The starting design is a 92-residue minibinder modelled against a sugar phosphate isomerase/epimerase family protein from Saccharolobus, of which the sequence shown may be one domain.

Target: METHDSLAKKDNLIKLINRLGENVGFVYDPVNIIFAGNSHEEVYPLISKRILQVHVKDFINRDNKREFVEPGKGIVPLEKIIGDLKNDNYGYYISVEW

Starting design: GVTYRLGPNLVLRIDLDEERLEIRVLIVFRIITAAGKPVHIIARSRVRFADVARGGEPADSPGARRRARREVPRRIRALLAQMQSIADTLTN

The binder's fourth strand pairs with a target strand: binder His40, Ile42 and Arg44 make backbone hydrogen bonds along target Tyr92, Ile94, Val96 and Trp98. The binder's helix lies alongside, reaching from target Trp98 past Pro71 to Ile82 and Lys86. All structures and outcomes here are computed predictions of binding, not measurements. Each design is compared with the template, the best design so far, and mutations are always in the binder.

We begin with Ala35 to Arg, in a loop touching target Asn89. The design ranks about the same, so the starting design remains the template. Arginine touches only that same residue, and its extra length finds no new partner.

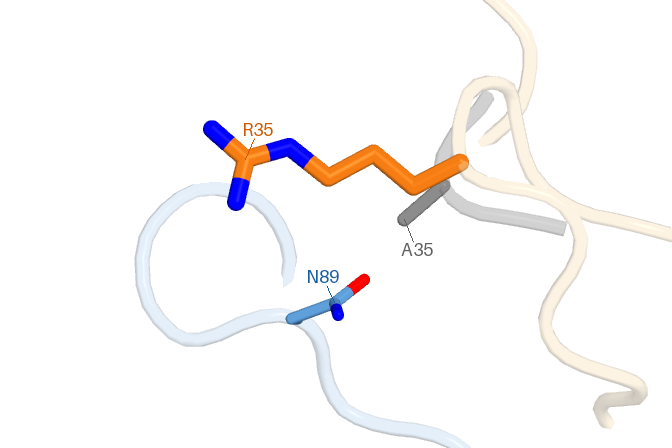
Ala35 to Arg near target Asn89, with the old side chain gray, the new one orange and target residues blue. In every panel, a dashed line is a polar contact in that particular model; the text counts only contacts that most of the models share.

Next is Gln82 to Phe, where the helix rests against target Pro71. This design ranks far better and becomes the template. The ring keeps Pro71 and adds target Val56, Leu78 and Val96. Binder Leu79 also reaches target Trp98, although binder His40 loses its backbone bond to target Tyr92. The likely reason for the gain is that phenylalanine fills a hydrophobic pocket that polar glutamine leaves largely empty.

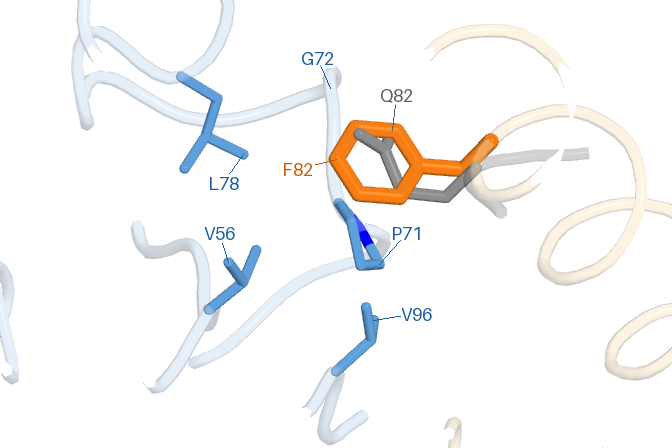
Gln82 to Phe among target Val56, Pro71, Leu78 and Val96.

Asn92 to Gln lengthens the binder's last residue, whose backbone hydrogen-bonds to target Lys86. The ranking is unchanged, and the mutation is not kept. The bond persists, as expected of one made through the backbone.

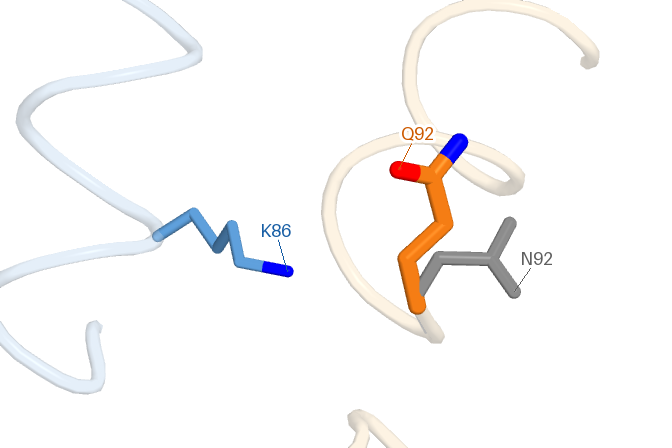
Asn92 to Gln beside target Lys86.

Now take Ile42 to Val together with Phe82 to Trp. Ile42 lies against target Tyr93, and Phe82 occupies the pocket. The pair ranks far worse. Valine keeps the strand pairing but loses Tyr93. Tryptophan hydrogen-bonds to the backbone of target Pro71 and touches Gly72 and Leu78, but leaves Val56 and Val96. The larger ring may not seat as deeply, though neither mutation is tested alone.

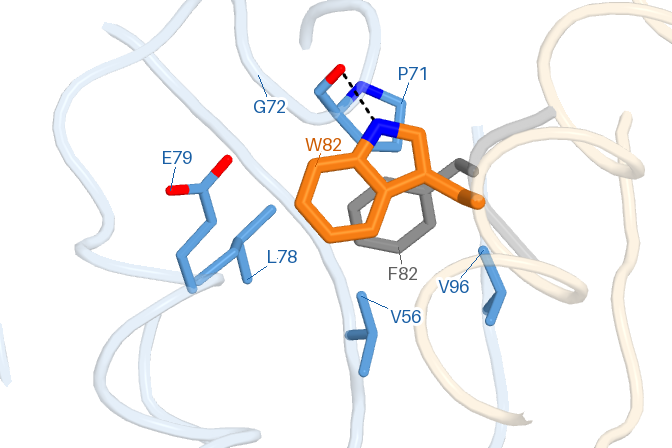
Phe82 to Trp with target Val56, Pro71, Gly72, Leu78 and Val96.

Leu90 to Asp alters the end of the helix, where leucine meets target Ile82 and Lys86. The result ranks far worse. Aspartate loses Ile82 and only grazes Lys86, and contacts shift along the binder strand. A nearby lysine apparently cannot compensate for placing a charge on a hydrophobic patch.

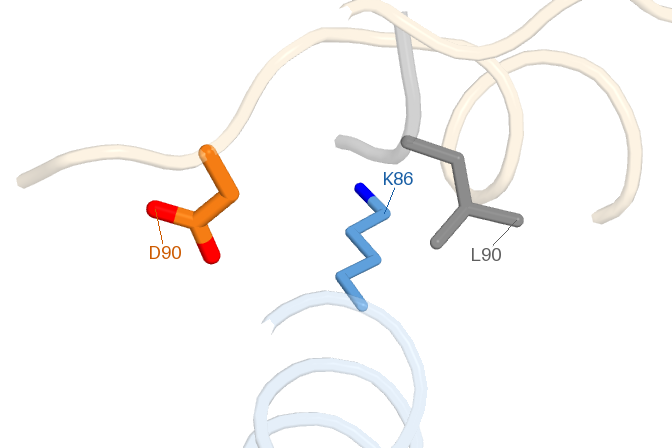
Leu90 to Asp near target Lys86, with the old binder laid onto the new pose.

Val39 to Leu enlarges a strand residue touching target Gly91 and Ile94. It ranks level with the template, which stays. Leucine adds target Tyr90, while binder Ala43 loses target Val96, so the changes may offset each other.

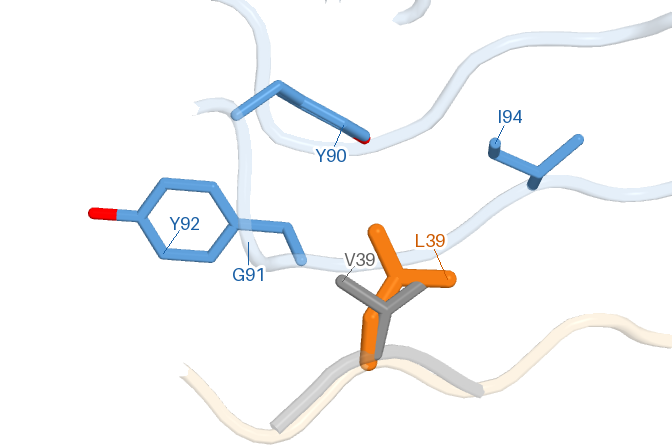
Val39 to Leu with target Tyr90, Gly91 and Ile94.

In the helix, Arg75 lies against target Trp98. With Arg75 to Tyr, the design ranks worse. Tyrosine makes no stable target contact, and other helix contacts go too: binder Ala78 with target Glu70, binder Phe82 with target Leu78, and binder Thr89 with target Lys86. Arginine may help position the whole helix.

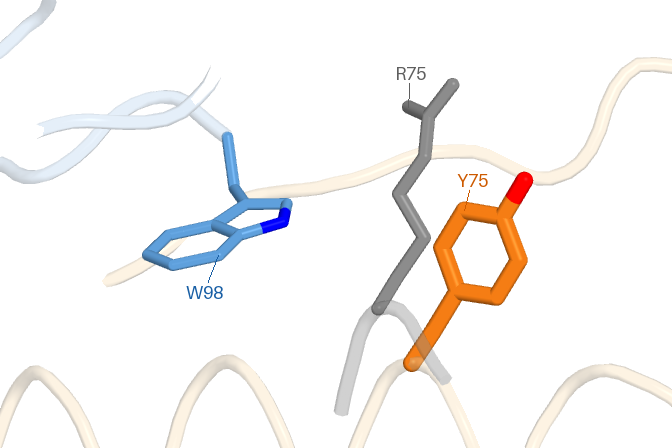
Arg75 to Tyr near target Trp98.

Arg75 to Leu offers Trp98 an aliphatic neighbor in place of arginine. This also ranks worse. Leucine hardly reaches the ring, and the same helix contacts disappear, suggesting that hydrophobicity alone is insufficient here.

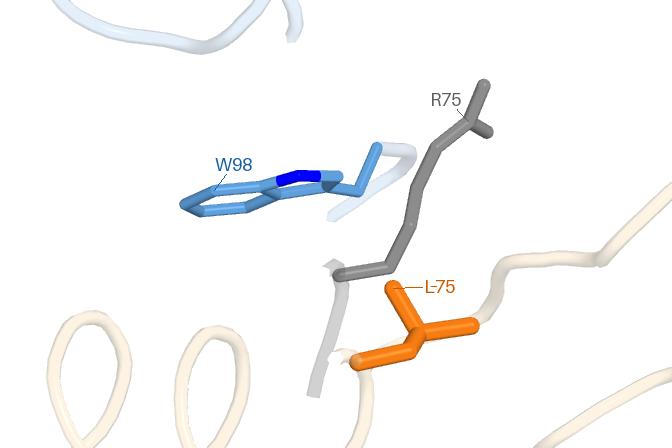
Arg75 to Leu near target Trp98.

The next design combines Val39 to Trp, beside target Gly91 and Ile94, with Leu79 to Val, beside target Trp98. It ranks far worse. Tryptophan touches target Ile82, Leu85, Lys86, Tyr90 and Ile94 and hydrogen-bonds to the Tyr90 backbone, while valine retains Trp98. However, binder Ile86 loses target Ile94, and binder Ala78 loses Trp98. The bulky ring may crowd the helix aside, though valine could also contribute.

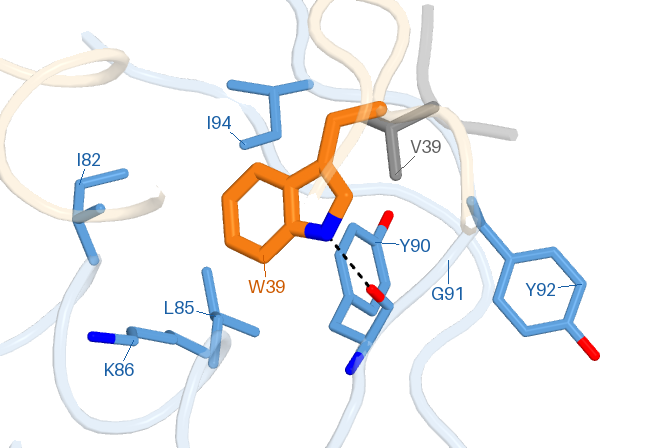
Val39 to Trp among target Ile82, Leu85, Lys86, Tyr90 and Ile94.

Ala43 to Arg and Arg75 to Val replace residues touching target Val96 and Trp98, respectively. Together they rank far worse. The binder cannot be placed with confidence, so there are no reliable contacts to read. Crowding at Val96 and the loss of Arg75 are both plausible causes.

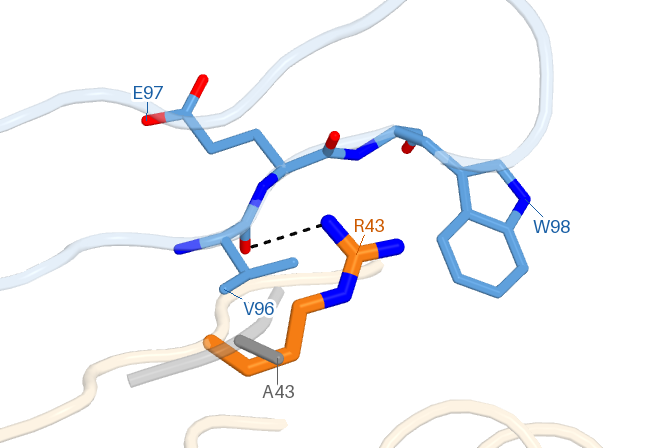
Ala43 to Arg near target Val96, Glu97 and Trp98.

Ala43 to Gly removes the methyl group that meets target Val96. The design ranks worse. Glycine scarcely contacts Val96, and binder Leu79 loses target Trp98. Glycine probably leaves a gap and makes the strand more flexible.

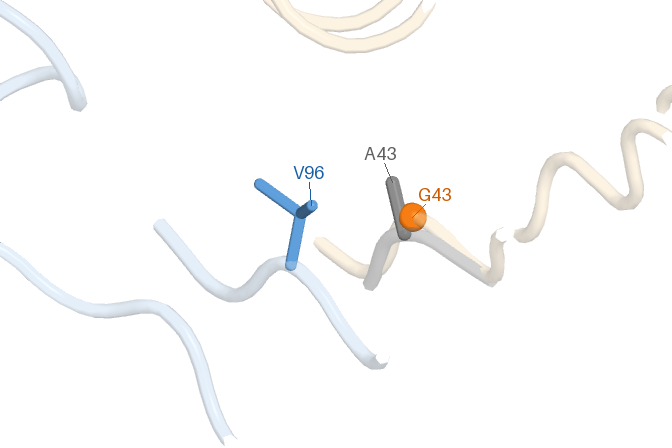
Ala43 to Gly beside target Val96.

Consider Lys37 to Leu with Leu79 to Met. In the template, Lys37 touches target Gly91 and can hydrogen-bond to the backbone of target Asn89, while Leu79 meets Trp98. This combination ranks worse. All those partners stay in contact, but leucine cannot make lysine's hydrogen bond. Binder Ser45 also loses its bond to Trp98, and Ala78 leaves target Glu70. Either mutation could be responsible.

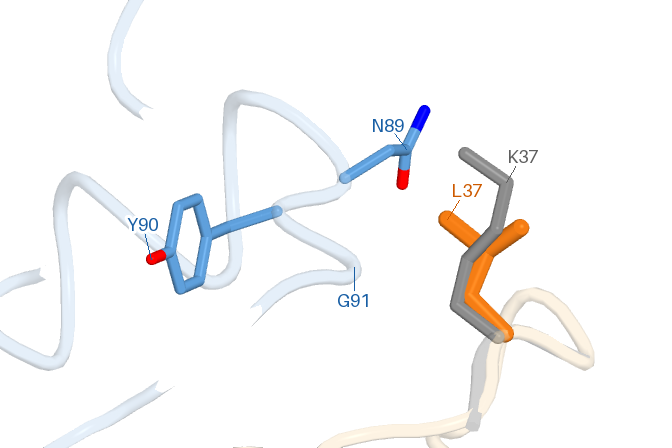
Lys37 to Leu with target Asn89, Tyr90 and Gly91.

Arg75 to Asp reverses the charge next to target Trp98. It ranks far worse. Aspartate only brushes the ring, and the Ser45 bond and helix contacts with target Glu70 and Lys86 are lost. A short, negative side chain is probably a poor match for an aromatic face with Glu70 in the vicinity.

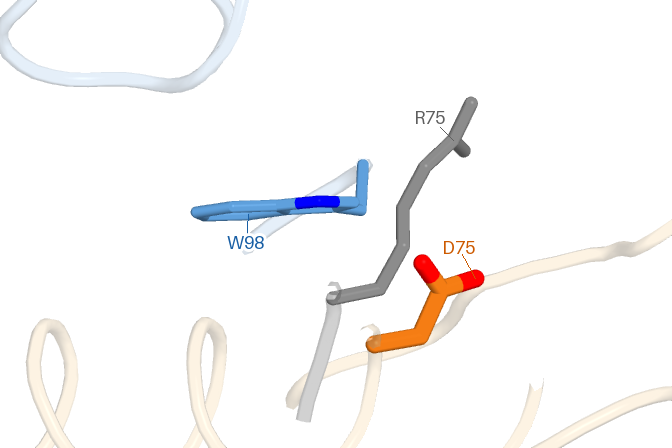
Arg75 to Asp near target Trp98.

Ala35 to Ser, at target Asn89, is paired with Arg75 to Met, at target Trp98. The design ranks far worse. Serine keeps Asn89, but methionine finds no lasting partner, and the helix loses the same contacts as with tyrosine. That pattern points toward position 75, without clearing serine.

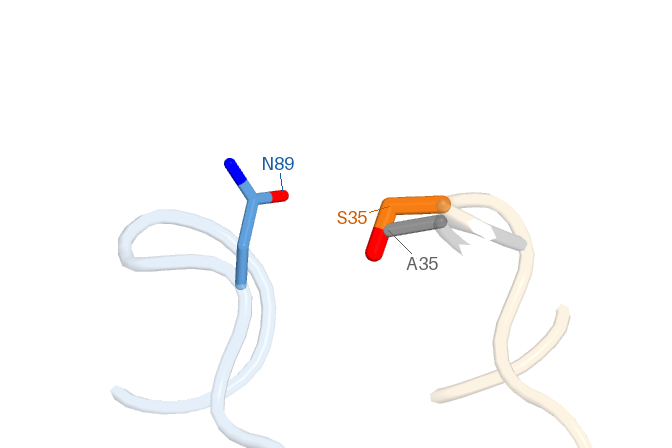
Ala35 to Ser beside target Asn89.

Arg75 to Trp exchanges the arginine against target Trp98 for a large ring. This ranks worse. The rings do touch, yet the helix again loses target Glu70, Leu78 and Lys86. Contact with Trp98 seems to be only part of what arginine supplies.

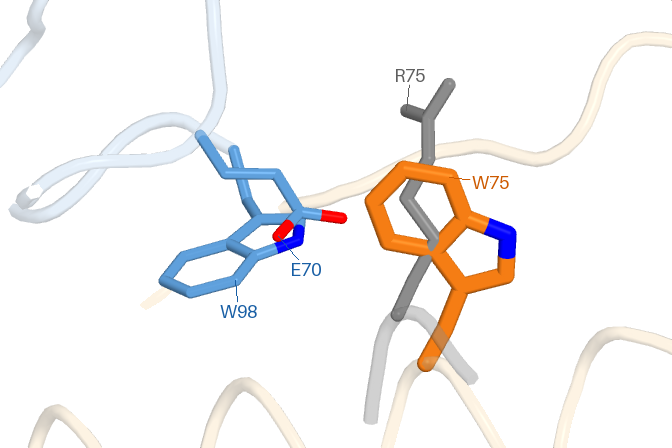
Arg75 to Trp with target Glu70 and Trp98.

Val11 to Arg changes a second-strand residue with no stable target contact, and Ile42 to Thr changes the paired-strand residue against target Tyr93. The design ranks better, and both mutations enter the template. Arg11 remains off the interface. Thr42 gives up Tyr93 but keeps its backbone bonds, and binder His40 regains its bond to target Tyr92. That bond also returns in designs that rank worse, so the contacts do not explain the gain, and neither mutation can take sole credit.

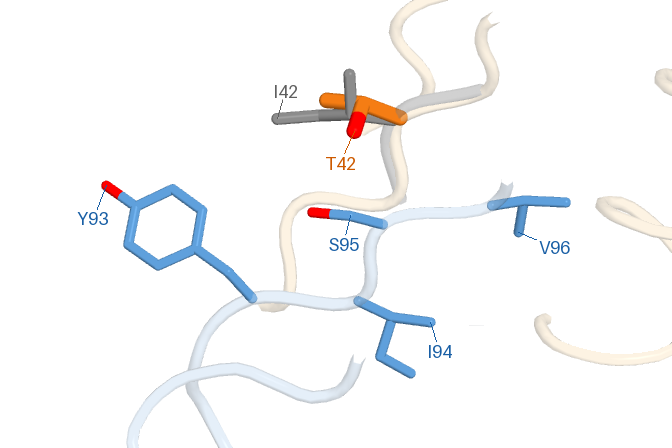
Ile42 to Thr along target Tyr93, Ile94, Ser95 and Val96.

Ser45 to Phe replaces a residue that hydrogen-bonds to the backbone of target Trp98. It ranks better and is carried into the template. Phenylalanine trades that bond for packing against Trp98. Covering this large aromatic residue is probably worth more than serine's polar contact.

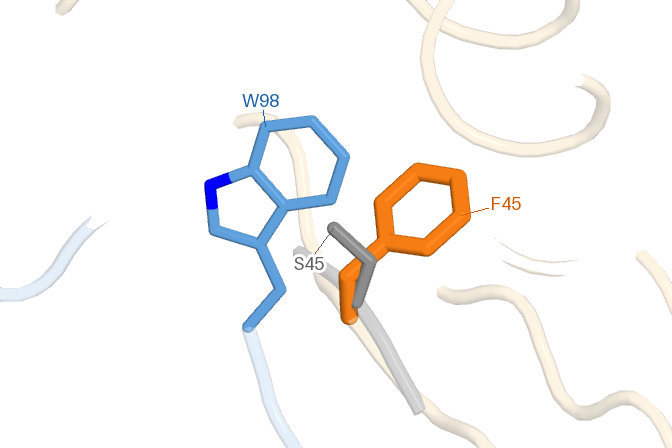
Ser45 to Phe beside target Trp98.

On this template, Arg75 to His again changes the helix residue against target Trp98. The design ranks far worse. Histidine keeps that contact, and binder Thr42 gains a hydrogen bond to target Ser95, so the contacts do not account for the drop. Histidine is shorter and mostly neutral, which fits the inference that arginine's reach and positive charge matter together.

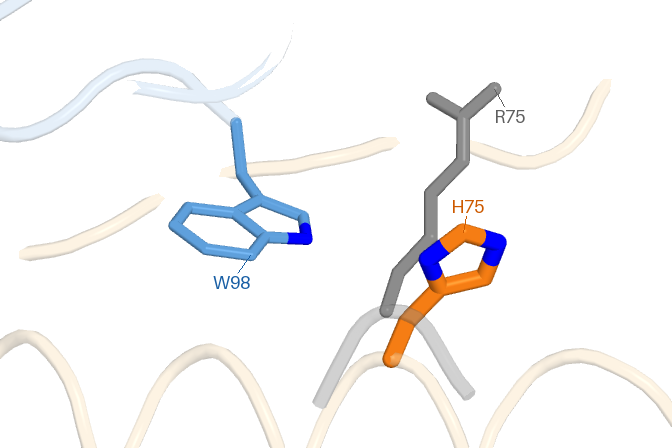
Arg75 to His beside target Trp98.

Ala68 to Val alters a helix position with no stable target contact. The ranking stays about the same, and the template is unchanged. Valine likewise remains clear of the target.

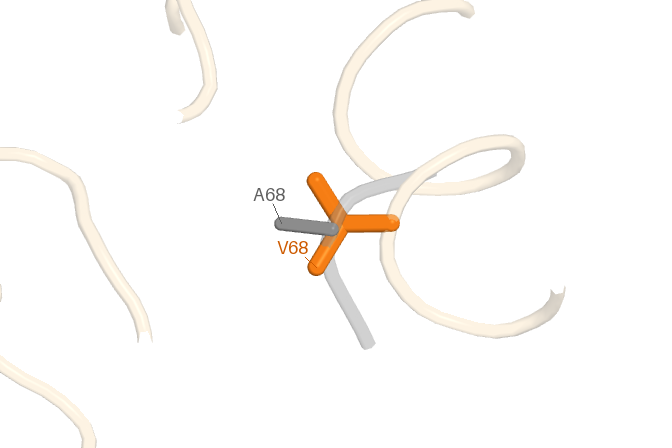
Ala68 to Val, with no target residue close enough to be drawn.

The best design overall carries Val11 to Arg, Ile42 to Thr, Ser45 to Phe and Gln82 to Phe. It ranks far better than the start, and its interface is predicted with confidence.

Final design: GVTYRLGPNLRLRIDLDEERLEIRVLIVFRIITAAGKPVHITARFRVRFADVARGGEPADSPGARRRARREVPRRIRALLAFMQSIADTLTN

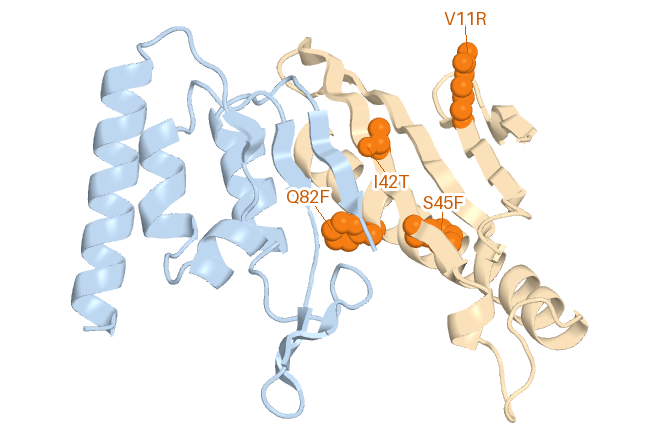
The final complex, with the target pale blue, the binder pale orange and side chains that differ from the start as orange spheres.

For this target, the predictions favor a binder strand paired through positions 40, 42 and 44 with target Tyr92 to Trp98, beside a helix that covers the neighboring hydrophobic surface. They favor phenylalanine at binder position 82, in the pocket of target Val56, Pro71, Leu78 and Val96, and both Phe45 and Arg75 against target Trp98. Binder Ala43 suits target Val96, and Leu90 suits target Ile82. Position 39 accepts valine or leucine, while positions 35, 68 and 92 tolerate the single mutations tried.

The predictions argue against replacing Arg75, against glycine at 43 and against aspartate at 90. Tryptophan at 39 or 82 and arginine at 43 also call for caution, although each is seen only alongside another mutation.